# Mutating a minibinder against a Klebsiella glycosyltransferase

The target was a glycosyltransferase from Klebsiella pneumoniae.

Target sequence: MDDFISVVIPTYNSSRYIVDTILSISDYYPEEKLDVILVDDCSEDIQDLKQLITQFDFVRVCENKENECS

Starting binder: SRRFILLFPMKYKEGYEEYMREVEKLAEKLEKFAKRMPVDPEGMIEIEAKPNLSEKELKEIEKIMMEAAKKIAKIFRKLQKKGLIPRTSFKPLQ

Modelled complex:
């Protein structure tokens, strides 16, 4: 089973539930075959989000630029 | 093989047309890279990449997926600020 999977997730103010979402993904796919990319649109809780995802080696966040946040 | 999944909700009527326009644009951009590209009724898009794509082509898929997610996140923010959808809208993959 050599499938590598990239999961892209659009996010906004998601720190209250993102860990549960990530865990549900990692329960289904082996972490060594998994890349999770959060694409965040100027969340108010972005620092909390960044802190929470540090517990996962396979998760990263990409933030929309400030001038693109409506 | 390489697979890419865009995980997003689509059961809300609010913003559905704008969201589906982004899904359609994404599908058009990825058609040439995809062996299979199912879209389930709840809005998840899964792309199974063609075999033997170069690293550059795989990065292009990733870039296209992230650009779509950027626009969808903006839709979510707009709707949430108007009170039209709840703050949690993602489904577990299980």
């Amino acid at each position: 089973m050599d499938d590598f999977i990239s999961v892209v997730i659009p996010t906004y103010n998601s720190s209250r539930y993102i860990v549960d979402t990530i865990l549900s993904i990692s329960d289904y796919y082996p972490e060594e075959k998994l890349d999770v990319i959060l694409v965040d649109d100027c969340s108010e809780d972005i620092q909390d989000l960044k802190q929470l995802i540090t517990q996962f080696d396979f998760v990263r966040v990409c933030e929309n630029k400030e001038n693109e946040c409506s | 093989s390489r697979r890419f999944i865009l995980l997003f909700p689509m059961k809300y009527k609010e913003g559905y047309e704008e969201y589906m326009r982004e899904v359609e644009k994404l599908a058009e951009k990825l058609e040439k890279f995809a062996k299979r590209m199912p879209v389930d009724p709840e809005g998840m898009i899964e792309i199974e990449a063609k075999p033997n794509l170069s690293e550059k082509e795989l990065k292009e898929i990733e870039k296209i997926m992230m650009e779509a997610a950027k626009k969808i996140a903006k839709i979510f923010r707009k709707l949430q600020k108007k009170g039209l959808i709840p703050r949690t809208s993602f489904k577990p993959l299980q």

All structures and outcomes here were computed predictions, not laboratory measurements.

## The first strand and its surroundings

Trial 1 combined F8L+R77M, in the binder's first strand and second helix, and ranked about level with the starting design. F8 had rested against target P10, whereas leucine found no steady partner. Methionine kept R77's contact with target Y12 but gave up target C69 and a salt bridge to target D41. Binder K70 also lost its salt bridge to target E68, so neither charge pair appeared essential. The starting design stayed in place.

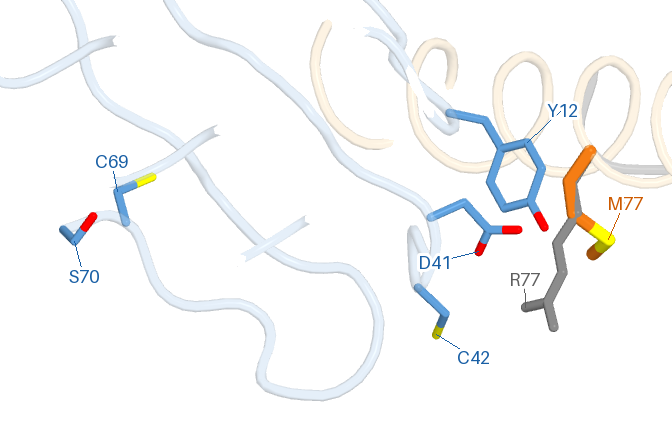
R77M, with the old side chain in gray, the new one in orange, and target Y12, D41, C42, C69 and S70 in blue. These views use one predicted model apiece and draw its polar contacts as dashes; the description keeps to bonds found in a majority of the models.

L6D, in the first strand, ranked far lower in trial 2 and was dropped. Leucine had lain against target V8, while aspartate only grazed target S6 and V8. Neighboring binder L7 lost its backbone hydrogen bond to target V8, and binder R2 its hydrogen bond to target S6. A charge beside a nonpolar valine probably unsettled the pairing between the binder and target strands.

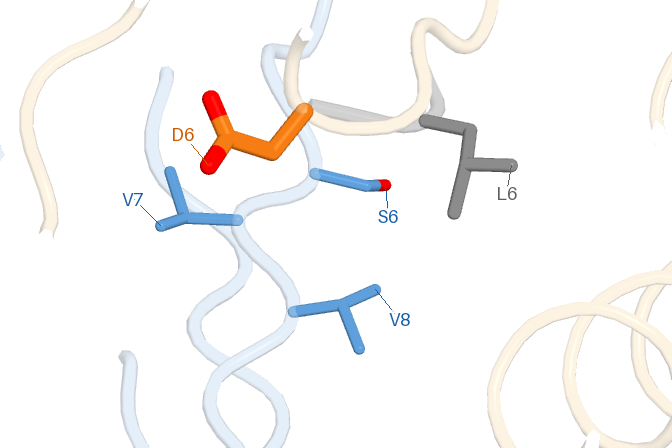
L6D beside target S6, V7 and V8, with the old binder laid onto the new pose.

In trial 3, R2Y at the start of that strand was predicted to be tolerated, without a gain worth keeping. Tyrosine leaned on target F4 as arginine had, but lacked the hydrogen bond to target S6. That bond by itself seemed to contribute little.

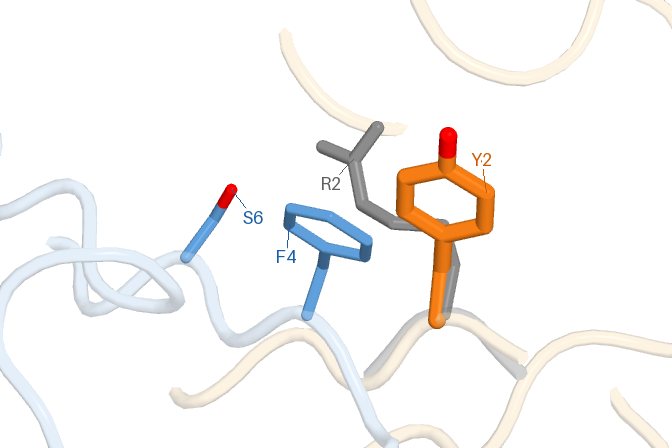
R2Y near target F4 and S6.

Trial 4 tested L6R, which was predicted to be severely damaging and was discarded. The side-chain contact with target V8 disappeared and the binder shifted, leaving the backbone of R6 bonded to target S6. Binder S1 and R2 lost their hydrogen bonds to the target. With both charges faring badly, the likely problem was the loss of a nonpolar partner for the valine.

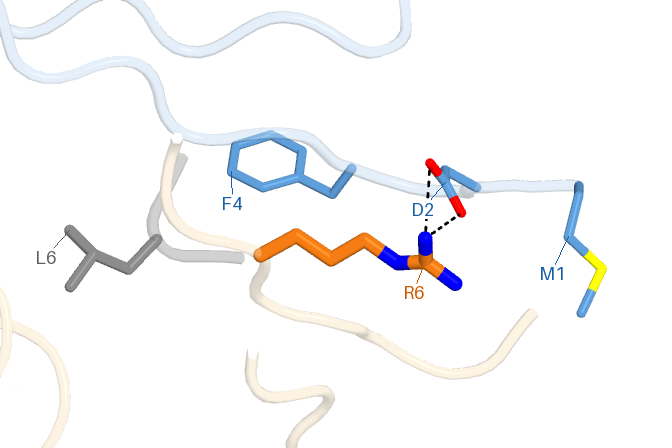
L6R with target M1, D2 and F4, the old binder overlaid on the new pose.

L7H+L93Y, in the first strand and the C-terminal loop, left the ranking essentially unchanged in trial 5 and was not kept. Histidine preserved L7's backbone hydrogen bond to target V8 but lost its contact with target I9. L93 had touched target I25 and Y29, while tyrosine settled against nothing. The surviving strand pairing may explain why these nonpolar contacts could be spared.

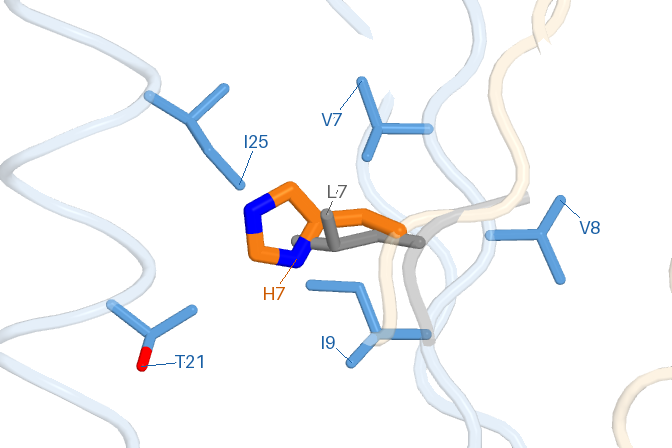
L7H among target V7, V8, I9, T21 and I25.

## The C-terminal loop and the strand and helix contacts

Trial 6 introduced P86I in the C-terminal loop, and the design ranked higher. Proline had made no steady target contact, and isoleucine only brushed target Y17. Further along, however, binder R87, T88 and F90 gained contacts with target Y17, I9 and S24, respectively, although binder S1 and E62 lost some of theirs. Removing proline's backbone constraint may have let the loop settle against the target. The P86I variant became the best design so far.

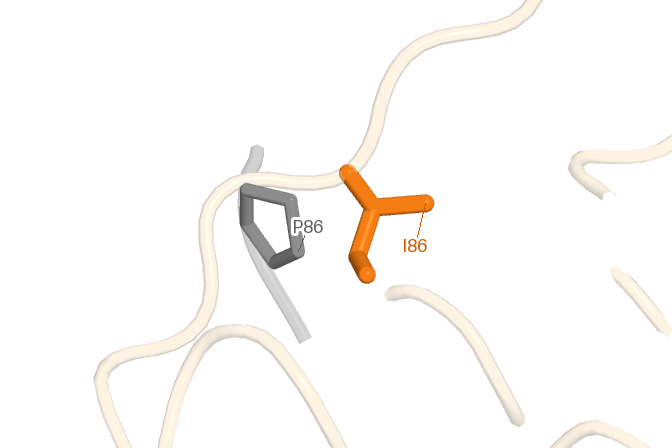
P86I, with no target residue close enough to be drawn.

On that background, L6I ranked about the same in trial 7 and was not adopted. Isoleucine sat against target V8 just as leucine had. Set beside the aspartate and arginine results, this suggested that position 6 needed a hydrophobic side chain but allowed some freedom in its branching.

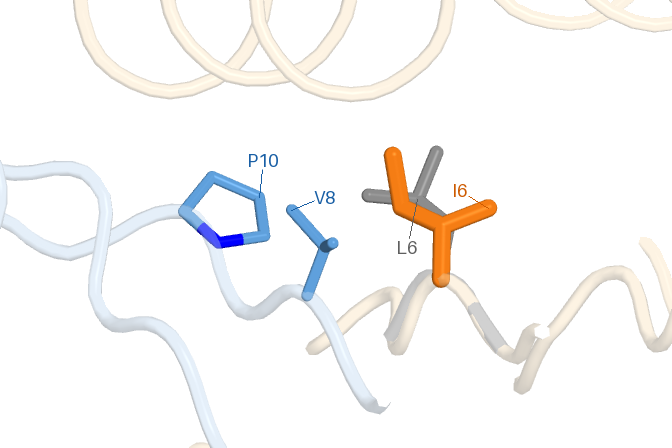
L6I next to target V8 and P10.

F4L, also in the binder's first strand, ranked lower in trial 8, so phenylalanine stayed. Both side chains touched target S6, and that contact did not explain the difference. The flanking binder residues R3 and I5 lost contacts with target I5 and Y29, respectively, which hinted that the larger ring helped position the strand.

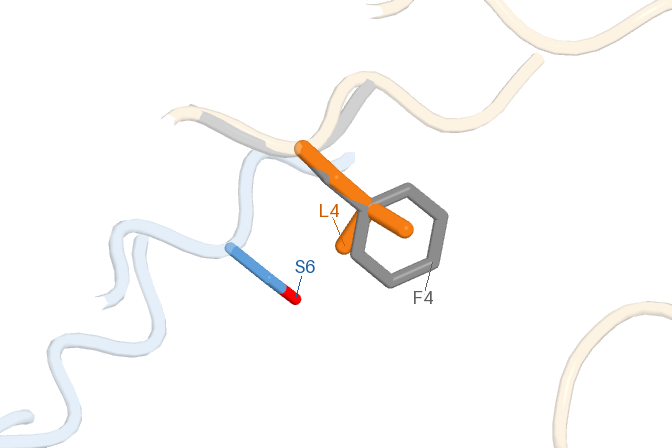
F4L beside target S6.

Trial 9 placed K74F in the second helix and was predicted to be neutral, leaving the best design so far unchanged. Phenylalanine remained against target D41 but could not reproduce lysine's salt bridge. As in trial 1, a charge pair with this aspartate seemed dispensable, perhaps because water competes well for such groups.

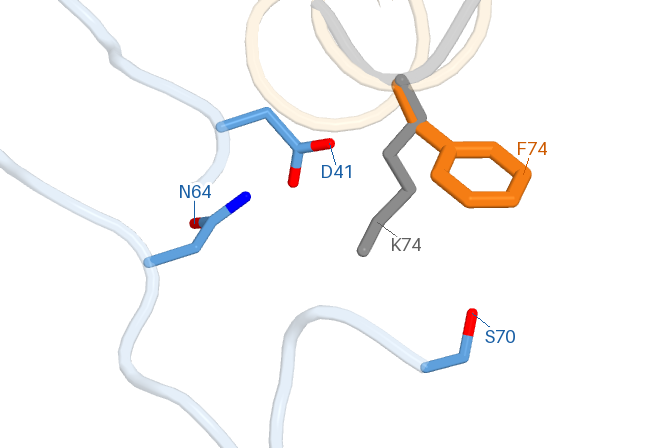
K74F with target D41, N64 and S70.

P92S, near the end of the C-terminal loop, was predicted to be tolerated in trial 10 but was not carried forward. Serine maintained proline's contact with target Y28. A small side chain apparently sufficed there, even without the rigid ring.

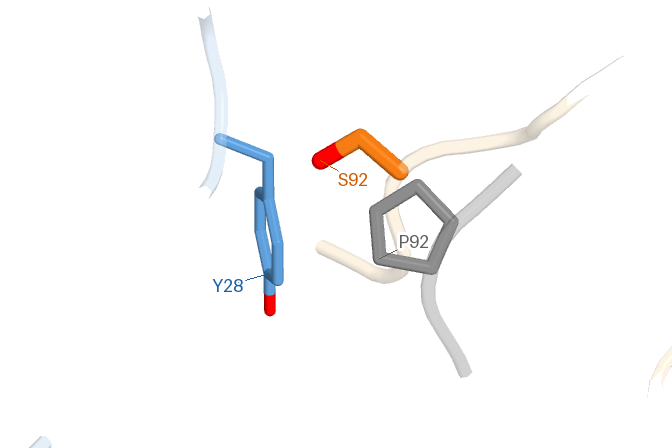
P92S beside target Y28.

In trial 11, the loop mutations I86N+R87Y ranked lower and were rejected. Asparagine lost isoleucine's light touch on target Y17, while tyrosine contacted that residue as arginine had. Elsewhere, binder M65 parted from target V8 and binder K74 lost its salt bridge. A polar residue at 86 may have suited the aromatic surface less well, but the two mutations were not tested separately.

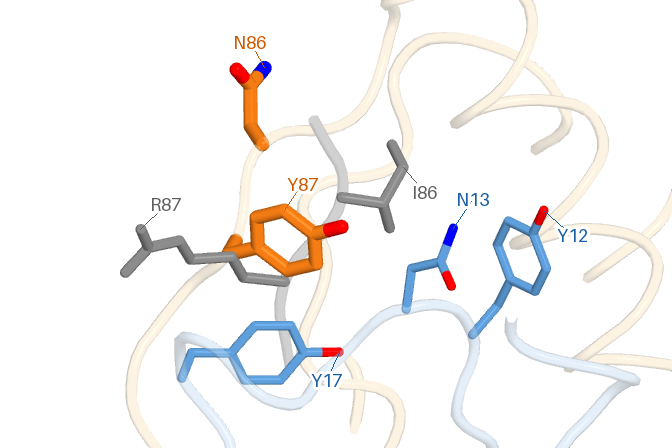
I86N+R87Y near target Y12, N13 and Y17.

## The N-terminus, second strand and second helix

S1R, at the binder's N-terminus, made no clear difference to the ranking in trial 12 and was set aside. Serine had only skimmed target D3 and F4. Arginine formed a salt bridge with the former and a backbone hydrogen bond with the latter, while binder I5, M65 and T88 lost contacts. Those losses may have offset the gain, or a charge pair between flexible chain ends may have been worth little.

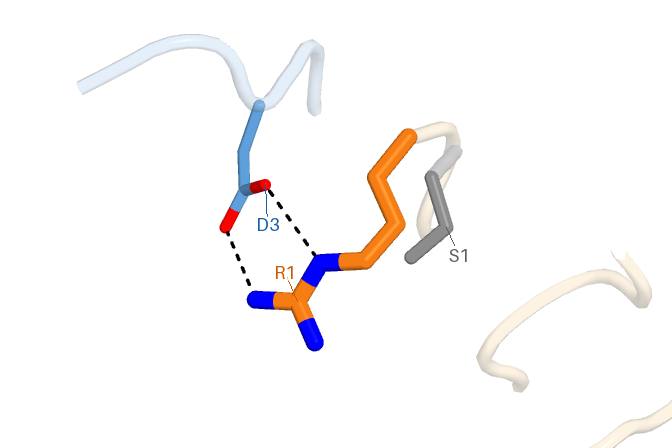
S1R beside target D3.

Trial 13, I47L in the second strand, ranked alongside the best design so far and did not replace it. Neither side chain had a steady target contact, consistent with a conservative swap away from the interface.

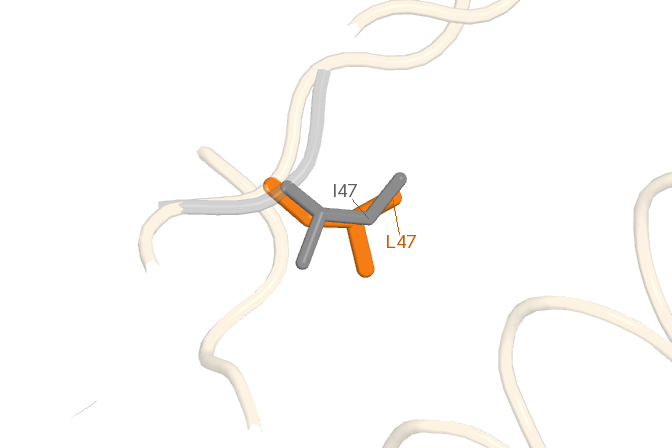
I47L, with no target residue near enough to appear.

The second-helix mutation K70I was predicted to be tolerated in trial 14, and was not retained. Lysine had lain against target N64, whereas isoleucine met target V39. The new pairing was chemically compatible, but it seemed merely to trade one contact for another.

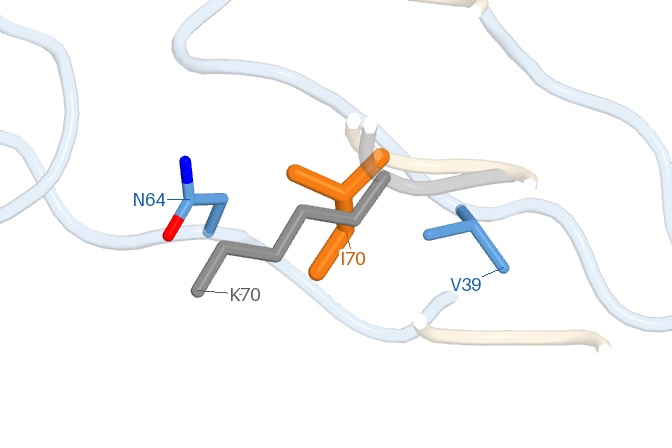
K70I with target V39 and N64.

In trial 15, A73N in the same helix ranked about the same, and alanine stayed. Asparagine kept alanine's contact with target P10, reached target D41 and formed a hydrogen bond to the backbone of target V39. Meanwhile, binder K74 lost its hold on target D41, so the neighbors may have competed for the same patch.

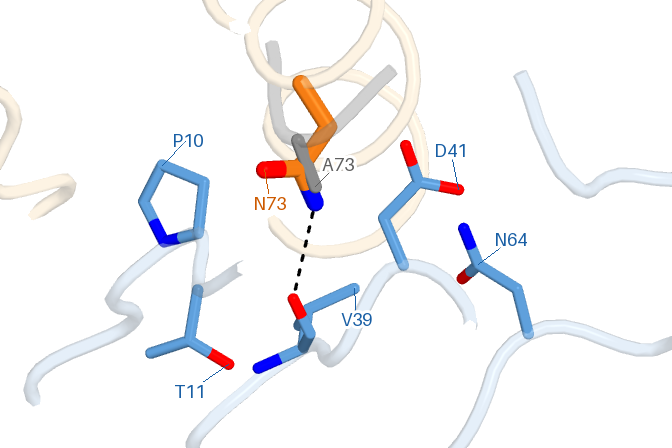
A73N among target P10, T11, V39, D41 and N64.

## The paired strands and their flanks

Trial 16 joined R3N+F4L in the first strand, a combination that was predicted to be damaging and was dropped. Asparagine preserved the backbone hydrogen bonds to target F4 and S6 but lost arginine's contact with target I5. Leucine still touched target S6, while binder R2, I5 and L7 each lost a contact. F4L had already ranked lower alone and could have accounted for the result, leaving the effect of R3N uncertain.

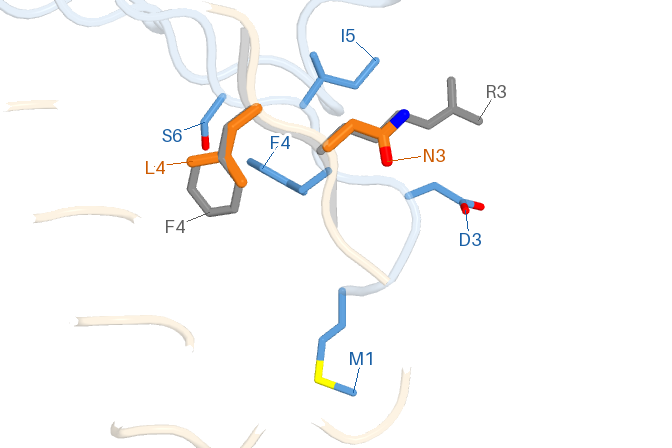
R3N+F4L alongside target M1, D3, F4, I5 and S6.

R3Y+L7F, in the same strand, was predicted to be advantageous in trial 17. Both positions kept their backbone hydrogen bonds. Tyrosine covered target D3 as well as I5, and phenylalanine lay against target I9 and T21, where leucine had met V7 and I9. Binder P9 also gained contacts with target I9 and Y17. The larger rings plausibly filled out the surface along the paired strands, though neither could be credited alone. Both mutations joined P86I in the best design so far.

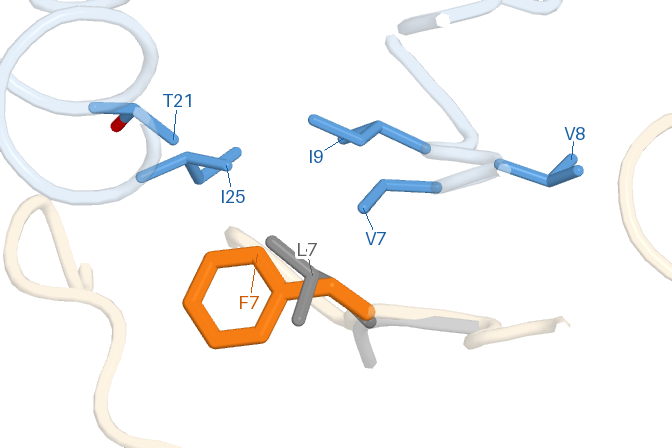
L7F among target V7, V8, I9, T21 and I25.

Trial 18 added R2L+A73Q, in the first strand and second helix, and ranked far lower, so neither was kept. R2 had contacted target F4 and S6, and A73 had sat against target P10. The mutant could not be placed reliably on the target, leaving no new contacts to interpret. Since R2Y and A73N had been tolerated earlier, neither original residue appeared indispensable. Glutamine may have been too long, or leucine a poor fit, but the cause remained unresolved.

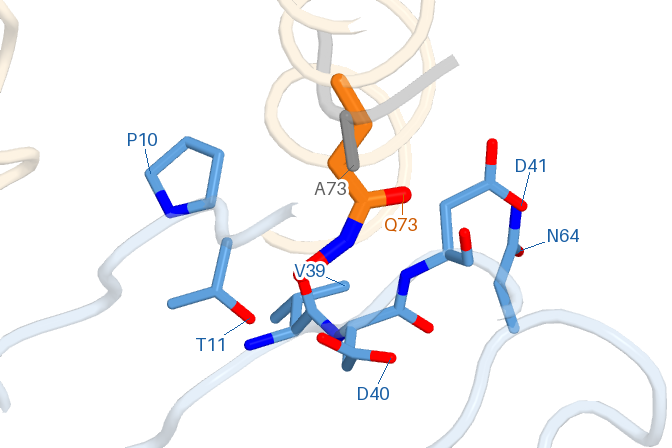
A73Q with target P10, T11, V39, D40, D41 and N64.

With P92H in the C-terminal loop, trial 19 ranked lower, and proline was retained. Histidine lost the contact with target Y28, and binder F7 came away from target I9 and T21. Serine had preserved the Y28 contact, so the bulkier ring may have displaced the loop and disturbed the strand's packing in turn.

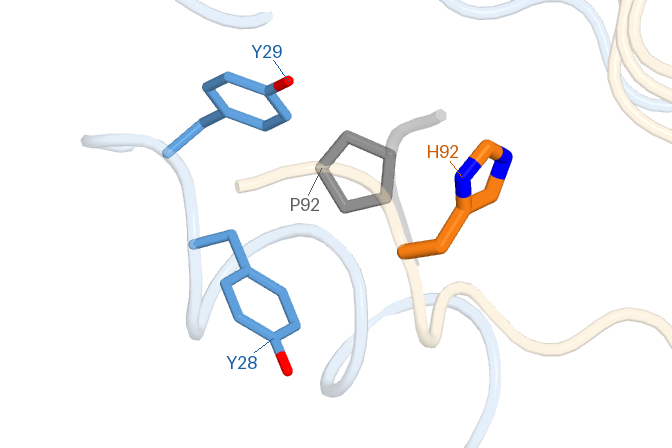
P92H near target Y28 and Y29.

## The whole interface

The best design overall came from trial 17. It carried R3Y+L7F+P86I, ranked higher than the starting binder and had a confidently predicted interface.

Final binder: SRYFILFFPMKYKEGYEEYMREVEKLAEKLEKFAKRMPVDPEGMIEIEAKPNLSEKELKEIEKIMMEAAKKIAKIFRKLQKKGLIIRTSFKPLQ

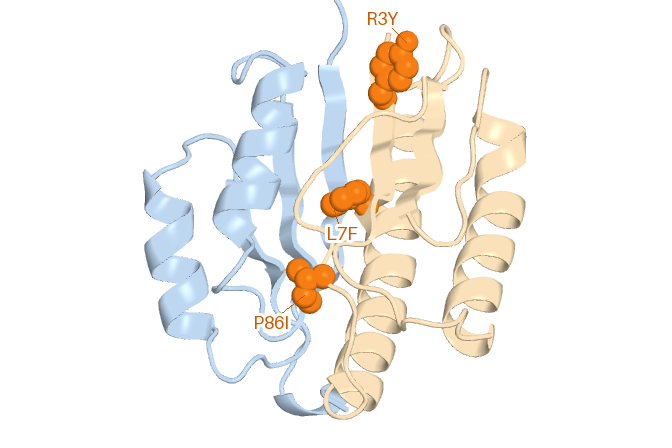
The whole final complex, with the target in pale blue, the binder in pale orange and the side chains of R3Y+L7F+P86I as orange spheres.

The predictions favored a binder strand paired with target F4, S6 and V8 through the backbone of binder positions 3, 5 and 7. Along it, they favored leucine or isoleucine at 6 against target V8, phenylalanine over leucine at 4, and the aromatic combination of Y3 and F7 against target I5, I9 and T21.

In the C-terminal loop, they favored isoleucine over proline at 86, near target Y17, and a compact proline or serine at 92, against target Y28. The second helix laid nonpolar A69, I72, A73 and F76 around target P10, although only position 73 was varied. Changes at binder positions 1, 70, 74 and 77 were tolerated, and adding or removing salt bridges there brought no predicted benefit.

Above all, the predictions argued against a charge of either sign at binder position 6. They also disfavored F4L, P92H and I86N+R87Y, and strongly disfavored R2L+A73Q, with the warning for each pair applying only to the combination.